A binder for this site on the neutral metalloproteinase from Rathayibacter has to grip a surface that offers few large side chains. Much of the site consists of glycine, alanine and threonine in helices and loops, with a few aliphatic residues and a cluster of acids to one side. The chemical problem is to cover shallow nonpolar patches while finding partners for exposed backbone groups and carboxylates.

Target sequence: MRRTVVPPYLLVRIARLDDPAFSRAARAARRSLEQDEPFRRVRPGEPAPGPTAPRPSATATPSPRDRVEALQRTISDAQTTETLPGTPVRREGEPATGDVAVDEAYDGLGAMFAFLQQAYGRDSIDDEWLPLDATVHYGDDYDNAFWDGSRMVFGDGDGQVFRRFTVSPSVIGHELAHGVTEYTANLVYRGQSGALNESISDVFGALLEQFGAGQTADRASWLIGEGLFTDEVEGTALRSMIAPGTAYDDDVLGKDPQPGSMDDYVDTDDDNGGVHINSGIPNRAFAVAATTLGGNAWERAGQVWYDVLTGGVLTATADFTAFAGLTVAAAAARFGADSEVERAVRTGWSTVGVELPTGA

Starting binder sequence: MDFLDIDLDEIMQGLSPEMEALFREKAEKGAAIQKKRLERELRQRGLADDPAARAELFEEYKPAFKHYLRILAAVWRSQ

Predicted structure:
Amino acid sequence: MRRTVVPPYLLVRIARLDDPAFSRAARAARRSLEQDEPFRRVRPGEPAPGPTAPRPSATATPSPRDRVEALQRTISDAQTTETLPGTPVRREGEPATGDVAVDEAYDGLGAMFAFLQQAYGRDSIDDEWLPLDATVHYGDDYDNAFWDGSRMVFGDGDGQVFRRFTVSPSVIGHELAHGVTEYTANLVYRGQSGALNESISDVFGALLEQFGAGQTADRASWLIGEGLFTDEVEGTALRSMIAPGTAYDDDVLGKDPQPGSMDDYVDTDDDNGGVHINSGIPNRAFAVAATTLGGNAWERAGQVWYDVLTGGVLTATADFTAFAGLTVAAAAARFGADSEVERAVRTGWSTVGVELPTGA
Amino acid sequence: MDFLDIDLDEIMQGLSPEMEALFREKAEKGAAIQKKRLERELRQRGLADDPAARAELFEEYKPAFKHYLRILAAVWRSQ
């Protein structure tokens, strides 16, 4: 299954536009929904439906000659086709190509590698020096980006609603964090575990952006996909972590449907049981914890979330209560019982109405 | 150094026999992860060949792992 950053409900909204001024975007959104549809049903670890078979297994260890203990990037150009990986156009160490999508993807992969290693001591996505590959110019006006199990894939956007997806560090971080999740807890992509899967990607996407900009929690926008929309629409981002439901309210985009608390939890079969909708709840829990603490969000709140994701005890079917309990436990373990960090994490979850397990 | 030198039976009280088997599998996987984290930290400090530093980190990491397992068991009891 593709873990796409643009939710299906937004593409459906755009696909239904009758305004001739947005006819290109409406057609692009319809095509993008159709291109994504075969992959929405594929479970993690099952055969991908694509015609080319990338390296499929996260558990396979390549030969030593396939891995070096260093960042190794390859950017490929799909030339508007849906064929992966496309033609390699920039390899590790090569100079900028002048194609902004290629060079932005190259820099974004490098930024994520540096972030994981410097903040958390993690050696690439799999913690075993996985080479980082990306494909740009995928599809014709393709209104999404995704991790396919082996690489990051970027659409150019339709040019009316969406710009090219390589512009956004939070999009890049969101998708590469799906890779980290697949190699670790591998949260099932449905219902609450799926909303946690999405939220973890938004958390580390926002933290990548903050790390790259040197921003403290109180200076950060907490927006996912900031800068992704053209000037033709009034939306600011795909999602707001600090204020879910406020990223857009616009005649073209509609209204951001994300809840900010369990009181507004959405029970739906759409969007894999609402994974891009209810992710607003754990997103806000994190953003509240991080902004309560201040400083560099990746150092304390982010460390707690990283410990839970990668610690080996989070189950693939975890719900919000389970995850919340583990974040409190991780905060206590690393920063002390009744510490400022544990209290901030508890405040985050109470703010959004997620109850902790009995005895937590 | 054994991250599972703890009373797992006490932690798992109230779980079904089927859930206990799954919990032990998860605990073994988590213990392997803790060992990898400990070894990485020692290497980053330049202390990979220092038994005292290893023992000190183990005494820091083990109680944290036990606490994670207690919370995991509490969650599974509520399901």
């Amino acid at each position: 299954m593709r873990r796409t950053v643009v939710p299906p409900y937004l593409l459906v909204r755009i696909a239904r536009l009758d305004d001739p001024a947005f006819s290109r975007a409406a057609r692009a959104a319809r095509r993008s929904l159709e291109q994504d549809e075969p992959f929405r049903r594929v479970r993690p670890g099952e055969p991908a439906p694509g015609p080319t078979a990338p390296r499929p297994s996260a558990t396979a260890t390549p030969s030593p000659r396939d891995r070096v203990e260093a960042l190794q990037r390859t950017i490929s150009d799909a030339q508007t086709t849906e064929t992966l990986p496309g033609t390699p156009v920039r390899r590790e160490g090569e100079p900028a190509t002048g194609d902004v999508a290629v060079d932005e993807a190259y820099d974004g992969l490098g930024a994520m590698f540096a972030f994981l290693q410097q903040a958390y001591g993690r050696d690439s996505i799999d913690d075993e020096w996985l080479p980082l590959d990306a494909t740009v110019h995928y599809g014709d006006d393709y209104d999404n980006a995704f991790w396919d199990g082996s690489r990051m894939v970027f659409g150019d956007g339709d040019g009316q609603v969406f710009r090219r997806f390589t512009v956004s560090p939070s999009v890049i971080g969101h998708e590469l964090a799906h890779g980290v999740t697949e190699y670790t807890a591998n949260l099932v992509y449905r219902g609450q575990s799926g909303a946690l899967n999405e939220s973890i990607s938004d958390v580390f996407g926002a933290l990548l952006e903050q790390f790259g900009a040197g921003q403290t929690a109180d200076r950060a926008s907490w927006l996912i996909g900031e800068g992704l929309f053209t000037d033709e629409v009034e939306g600011t981002a795909l999602r707001s972590m600090i204020a879910p439901g406020t990223a857009y309210d616009d005649d073209v985009l509609g209204k951001d449907p994300q809840p900010g608390s369990m009181d507004d939890y959405v029970d739906t079969d759409d969007d894999n049981g609402g994974v891009h909708i209810n992710s607003g709840i754990p997103n806000r829990a994190f953003a509240v914890a991080a902004t309560t603490l201040g400083g560099n969000a990746w150092e304390r709140a982010g460390q707690v979330w990283y410990d839970v994701l990668t610690g080996g005890v989070l189950t693939a079917t975890a719900d919000f209560t389970a995850f919340a309990g583990l974040t409190v436990a991780a905060a206590a373990a690393r920063f002390g019982a009744d510490s400022e960090v544990e209290r901030a994490v508890r405040t985050g979850w109470s703010t959004v109405g997620v109850e902790l397990p009995t005895g937590a | 150094m054994d991250f599972l030198d703890i009373d797992l039976d006490e932690i798992m009280q109230g779980l079904s026999p089927e859930m206990e088997a799954l919990f032990r599998e998860k605990a073994e996987k988590g213990a392997a992860i803790q060992k990898k984290r400990l070894e990485r930290e020692l290497r980053q400090r330049g202390l990979a060949d220092d038994p005292a530093a290893r023992a000190e980190l183990f005494e820091e990491y083990k109680p944290a792992f036990k606490h994670y397992l207690r919370i995991l068991a509490a969650v599974w009891r509520s399901q």

All structures and effects are computed, not measured, with each effect coming from a comparison of predicted interfaces.

The binder is 79 residues long, so any higher residue number belongs to the target. Its second helix offers mostly polar side chains to the target's Asp123, Asp127 and the stretch from Asp307 to Thr315. Its third helix lays mostly nonpolar ones against Val313, Leu326 and nearby alanines. Each step is compared with the parent sequence, the best design up to that point, and substitutions are carried forward only where stated.

## Step 1: Q34R, Y68N and L72M

In the binder, Gln34 hydrogen-bonds to the backbone of Gly311, Tyr68 rests against Val313, Ala329 and Ala330, and Leu72 grazes Val313, Thr315 and Leu326. The prediction is that the three substitutions together greatly weaken binding. The variant cannot be placed reliably on the target. Losing the Gln34 bond or putting polar asparagine on a nonpolar patch could be responsible, but the effects cannot be separated.

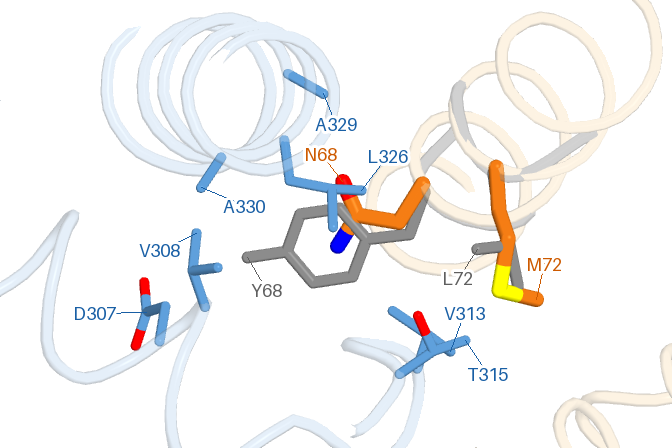
Y68N and L72M, overlaid on the parent pose near Val313, Leu326 and Ala329, with old side chains gray, new ones orange and target residues blue. These views use one predicted model apiece and draw its polar contacts as dashes; the text counts only contacts that most of the models share.

## Step 2: A74S

Ala74, on the third helix, makes only slight contact with the target's Thr358. With A74S introduced, predicted affinity falls. No dependable binding pose emerges, and the contacts do not explain why one added hydroxyl should matter.

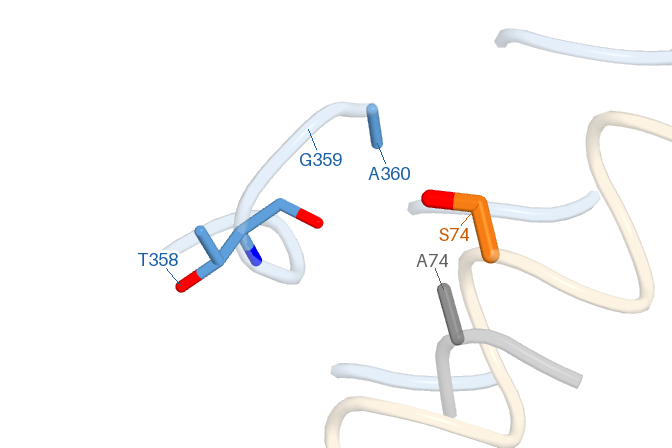
A74S beside the target's Thr358, Gly359 and Ala360.

## Step 3: L72W

Leu72 lies just within reach of Val313, Thr315 and Leu326. The complex bearing L72W is predicted to be looser than that of the parent sequence. Its pose is uncertain, so new contacts cannot be assigned. The indole may be too bulky for the space between the third helix and the target.

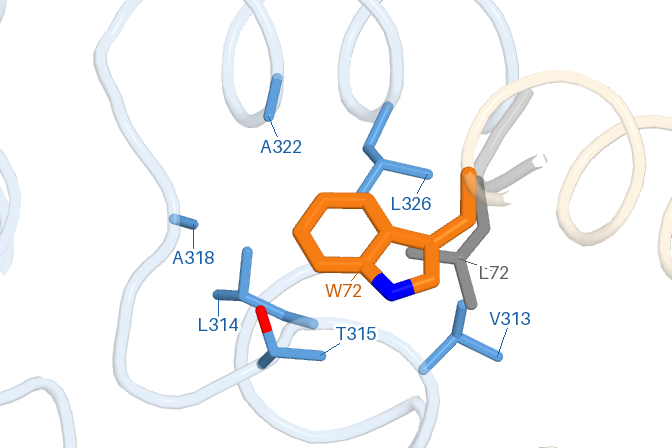
L72W with the target's Val313, Thr315 and Leu326.

## Step 4: E60K

Glu60, on the third helix, has no consistent contact with the target. In the prediction, E60K strongly favors binding, and it enters the parent sequence.

Lys60 only brushes Ala333 and Arg334. Elsewhere in the binder, Lys26 gains a hydrogen bond to the Gly312 backbone, Arg37 meets Asp307 and Tyr68 reaches Leu326, while Lys36 loses its salt bridge to Asp127. The lysine's own contacts do not explain the gain. Charge reversal may suit this generally acidic target or help the helices settle against it.

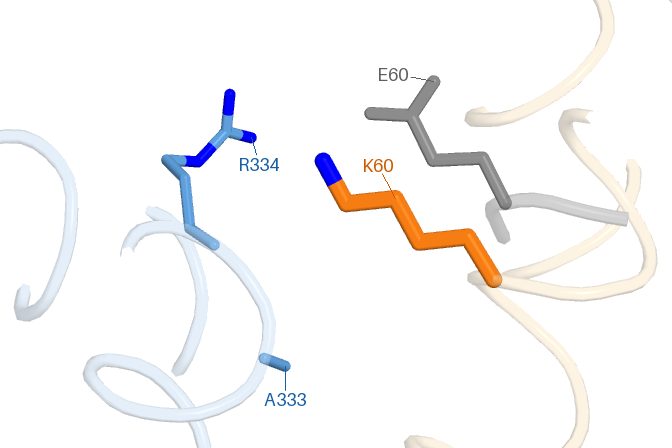
E60K near the target's Ala333 and Arg334.

## Step 5: R40K

Arg40, on the second helix, hydrogen-bonds to the Gly121 backbone and forms a salt bridge with Asp127. The prediction is that R40K strengthens binding, and the substitution is retained.

Lys40 pairs with both Asp123 and Asp127 and lies against the latter. The binder's Gln44 takes over the bond to Gly121, although Arg37 loses its backbone bond and packing with Asp307. The compact ammonium group may fit between the two carboxylates better than a broad guanidinium does.

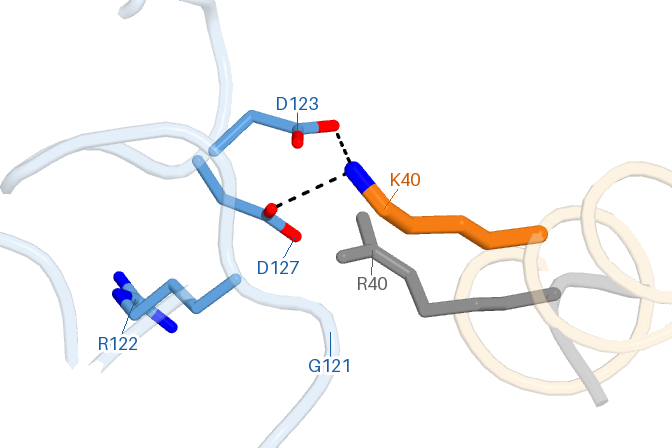
R40K with the target's Gly121, Asp123 and Asp127.

## Step 6: Q44N, Y68A and A74S

Gln44 bonds to the Gly121 backbone, Tyr68 covers Val313, Leu326, Ala329 and Ala330, and Ala74 skims Thr358. With these substitutions introduced, predicted affinity rises, and all three are carried forward.

Asn44 preserves the Gly121 bond, Ala68 contacts only Val313, and Ser74 bonds to the Thr358 backbone. Removing the ring may let the third helix sit closer, but no single substitution can be credited. A74S was unfavorable alone in step 2, so its effect either depends on context or is outweighed here.

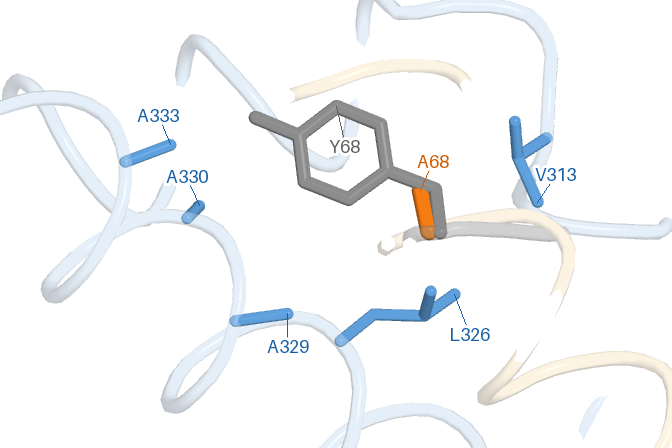
Y68A facing the target's Val313, Leu326, Ala329 and Ala330.

## Step 7: H67F

His67, on the third helix, leans on the target's Ala329. The complex bearing H67F is predicted to be about as tight as that of the parent sequence. Phe67 makes the same contact, suggesting that either ring can cover this small methyl group.

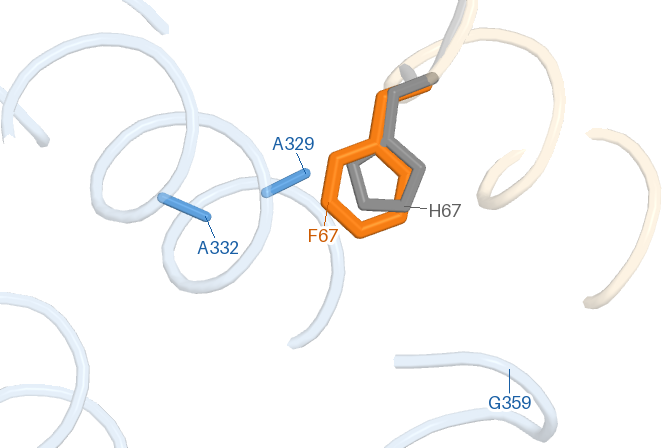
H67F near the target's Ala329 and Ala332.

## Step 8: K26F, G30D and K40R

On the second helix, Lys26 bonds to the backbones of Gly312 and Leu314 and lies along Val313 and Thr315. Gly30 just reaches Gly311 and Gly312, while Lys40 pairs with Asp123 and Asp127. Together, the substitutions are predicted to disfavor binding strongly.

No reliable pose is obtained. Plausibly, phenylalanine forfeits backbone bonds, aspartate crowds a close approach to the target loop, and arginine undoes the gain of step 5, though their shares are unknown.

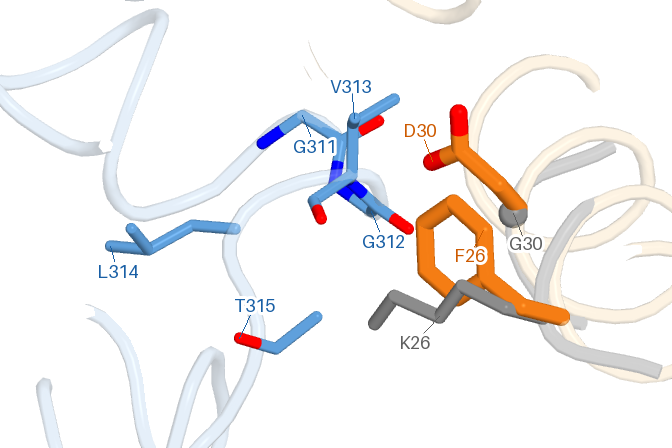
K26F and G30D, overlaid on the parent pose beside the target's Gly311 to Thr315.

## Step 9: S74D

Ser74 hydrogen-bonds to the backbone of the target's Thr358. The prediction is that S74D leaves binding essentially unchanged. Asp74 loses that bond and only grazes Gly359, which suggests that the bond contributes little.

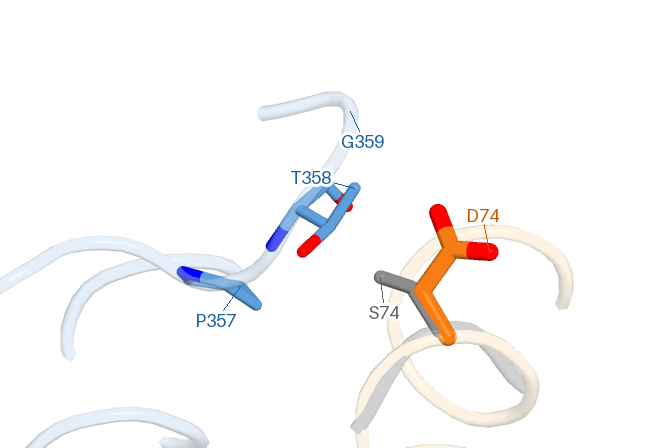
S74D beside the target's Pro357, Thr358 and Gly359.

## Step 10: Q34Y

Gln34, on the second helix, bonds to the Gly311 backbone. With Q34Y introduced, predicted affinity falls. Tyr34 rests against Gly311 without the hydrogen bond. Glycine offers a ring little to grip, so the packing probably fails to repay the lost polar interaction.

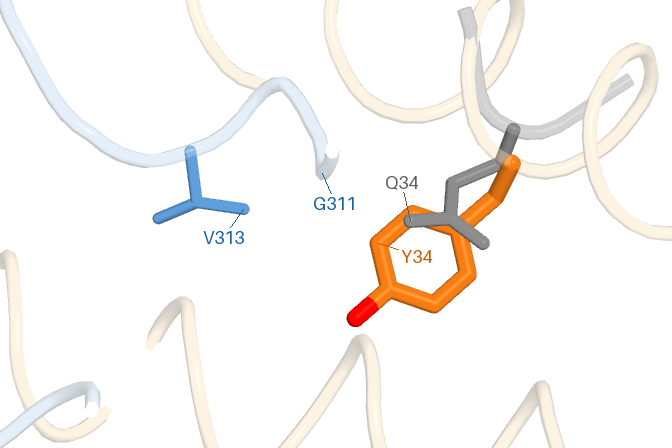
Q34Y with the target's Gly311 and Val313.

## Step 11: R37H

Arg37 forms a salt bridge with Asp307 and lies against Gly311, but it is also close to the target's positively charged Arg334. The complex bearing R37H is predicted to differ little in strength from that of the parent sequence.

His37 contacts Thr310 instead. Lys40 gains packing with Asp127, and Asn44 loses its Gly121 bond. Relief of the repulsion from Arg334 may offset the missing salt bridge.

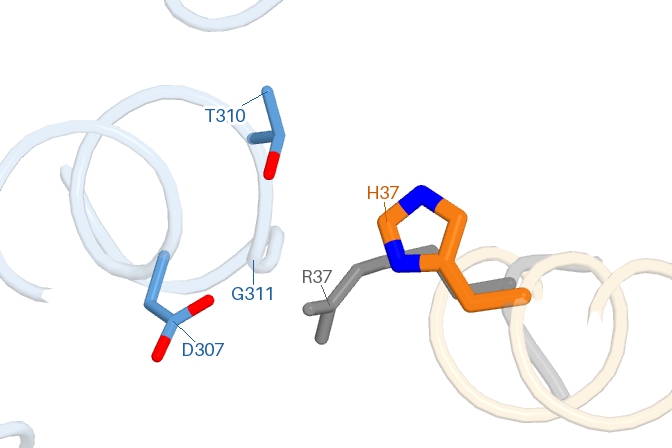
R37H near the target's Asp307, Thr310 and Gly311.

## Step 12: R37L

This substitution also replaces Arg37, with its bridge to Asp307 and its proximity to Arg334. R37L has a roughly neutral influence on predicted binding. Leu37 makes only marginal contact with Thr310 and Gly311. That two such different replacements are tolerated suggests the arginine gives little net benefit.

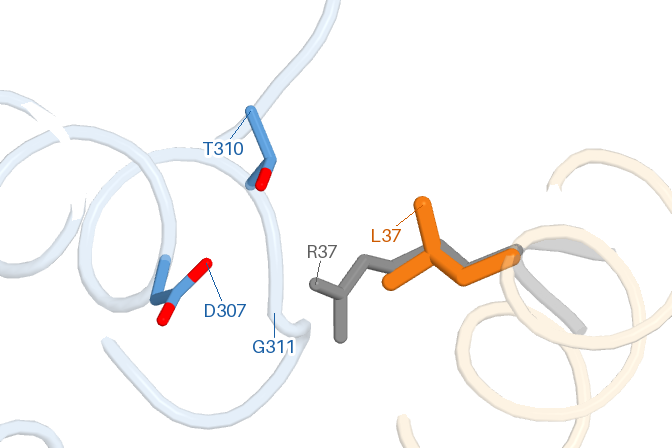
R37L near the target's Asp307, Thr310 and Gly311.

## Step 13: K26F

Lys26 donates hydrogen bonds to the Gly312 and Leu314 backbones while its aliphatic stem touches Val313 and Thr315. The prediction is that K26F alone weakens binding.

Phe26 keeps the packing but makes neither bond. Ile33, Lys40 and Trp76 gain contacts, whereas Leu69 leaves Val313 and Ile71 leaves Leu326 and Ala360. The lysine's amino group therefore seems to anchor the target loop, perhaps keeping the third helix seated as well.

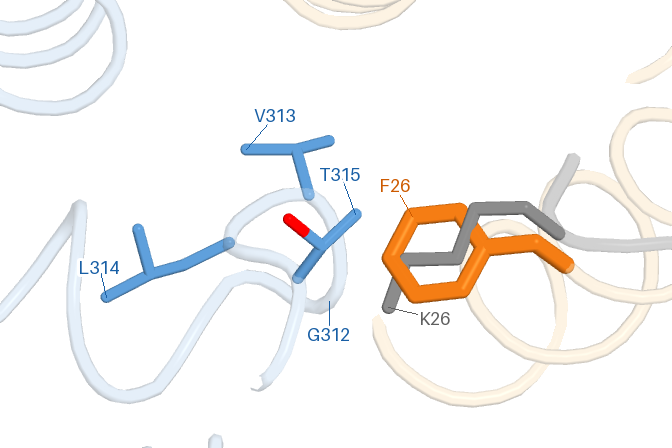
K26F along the target's Gly312, Val313, Leu314 and Thr315.

## Step 14: Q34M, I71L and L72M

Gln34 bonds to Gly311, Ile71 sits against Gly325, Leu326 and Ala360, and Leu72 contacts Val313 and Thr315. With these substitutions introduced, predicted affinity falls sharply.

Met34 touches Gly311 without bonding, Leu71 trades Leu326 for Gly359, and Met72 extends to Ala322 and Leu326. Trp76 meets Thr315, but Arg37 leaves Gly311 and Asn44 loses its bond. The missing Gln34 bond may contribute, as in step 10, although the altered nonpolar fit could matter as much.

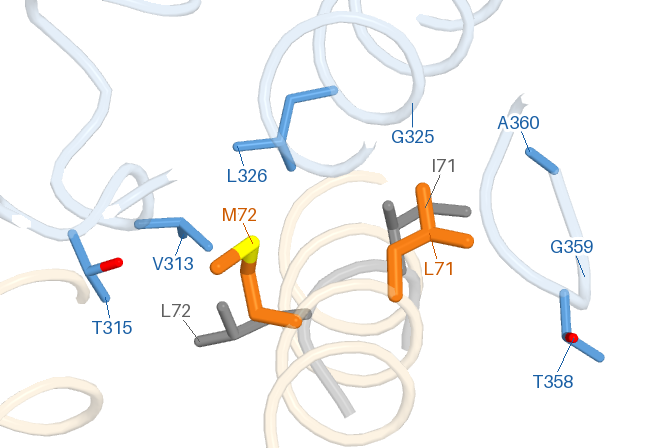
I71L and L72M among the target's Val313, Gly325, Leu326 and Ala360.

## Step 15: S74G

Ser74 contacts the target through its bond to the Thr358 backbone. The complex bearing S74G is predicted to be about as tight as that of the parent sequence. Gly74 has no persistent target contact, which supports the inference from step 9 that this bond is dispensable.

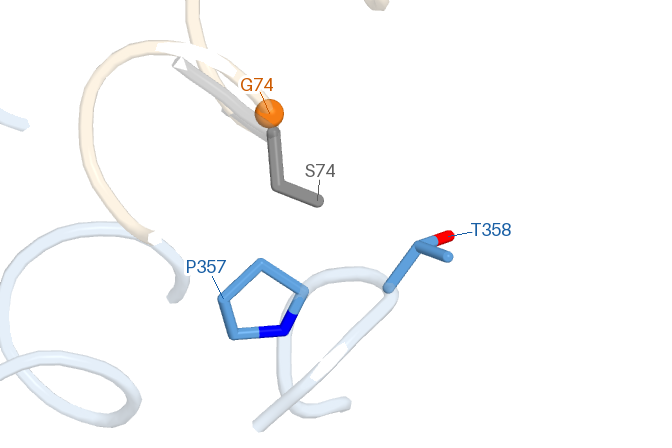
S74G beside the target's Pro357 and Thr358.

## Step 16: K26L, R37K and L72Y

Lys26 bonds to Gly312 and Leu314, Arg37 pairs with Asp307, and Leu72 rests on Val313 and Thr315. In the prediction, this combination strongly disfavors binding.

Leu26 retains only Val313, and Lys37 bonds to Thr310. Tyr72 adds contacts with Ala322 and Leu326 and a hydrogen bond to Thr315, while Ile71 loses Leu326. The lost Lys26 bonds and the bulk at position 72 are plausible causes, given steps 13 and 3, but neither is isolated here.

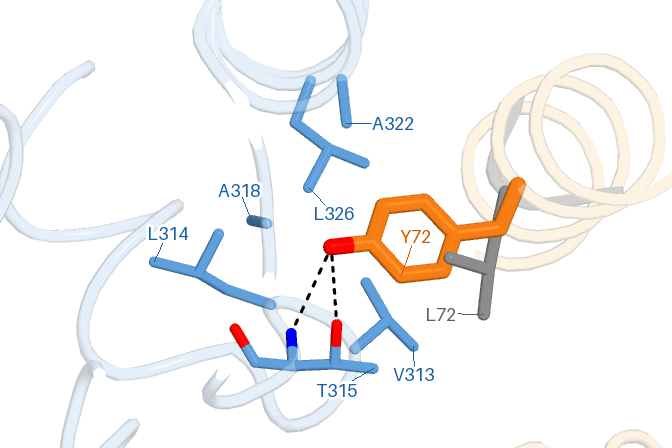
L72Y with the target's Val313, Thr315, Ala322 and Leu326.

## Step 17: G30S, H67L and L72T

Gly30 skims Gly311 and Gly312, His67 leans on Ala329, and Leu72 contacts Val313 and Thr315. The prediction is that the three substitutions greatly weaken binding.

Ser30 bonds to the Gly312 backbone and touches Val313, and Leu67 keeps Ala329. Thr72 scarcely reaches leucine's former partners, Ile71 loses Ala360, and Val75 loses Pro357. Threonine may underfill its space, or serine may push the binder away despite its new bond. The combination does not distinguish these possibilities.

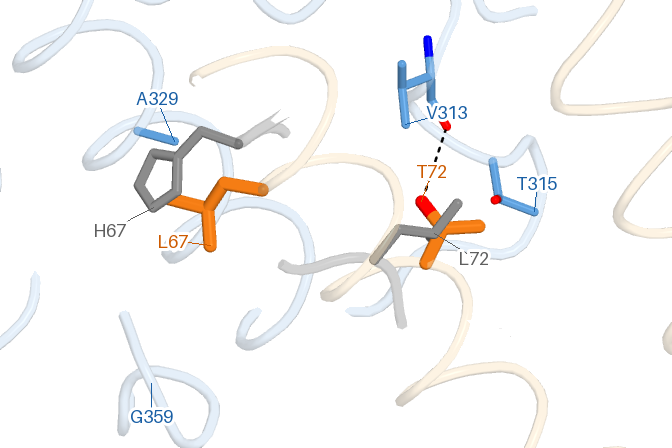
L72T and H67L near the target's Val313, Thr315 and Ala329.

## What the predictions favor

The best design overall is that of step 6, carrying R40K, Q44N, E60K, Y68A and A74S. Its interface is modelled with confidence, and it is predicted to bind far better than the starting binder.

Final binder sequence: MDFLDIDLDEIMQGLSPEMEALFREKAEKGAAIQKKRLEKELRNRGLADDPAARAELFEKYKPAFKHALRILASVWRSQ

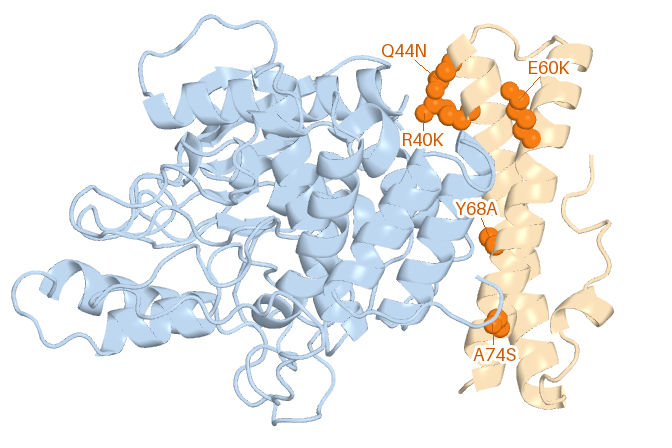
The final complex, with the target pale blue, the binder pale orange and side chains that differ from the start shown as orange spheres.

On the binder's second helix, the predictions favor hydrogen-bond donors for the target's exposed backbone: lysine at 26 for Gly312 and Leu314, and glutamine at 34 for Gly311. Lysine is preferred to arginine at 40, between Asp123 and Asp127, with an amide at 44 reaching Gly121. Lysine is also strongly preferred to glutamate at 60, although it has little direct contact.

On the third helix, the modelled interface rests on nonpolar side chains, with Phe65, Ala68, Leu69 and Leu72 around Val313, Ile71 against Leu326, and Val75 against Ala322 and Pro357. Position 68 does not need a ring. Every variant that replaces Leu72 fares worse, although only tryptophan is tested alone, and the case for keeping Gly30 and Ile71 rests on combined substitutions. Positions 37, 67 and, in the final background, 74 tolerate the alternatives tried.

The predictions argue against trading the backbone hydrogen bonds at 26 and 34 for hydrophobic contact, and against adding bulk at 72 simply to reach more of the target.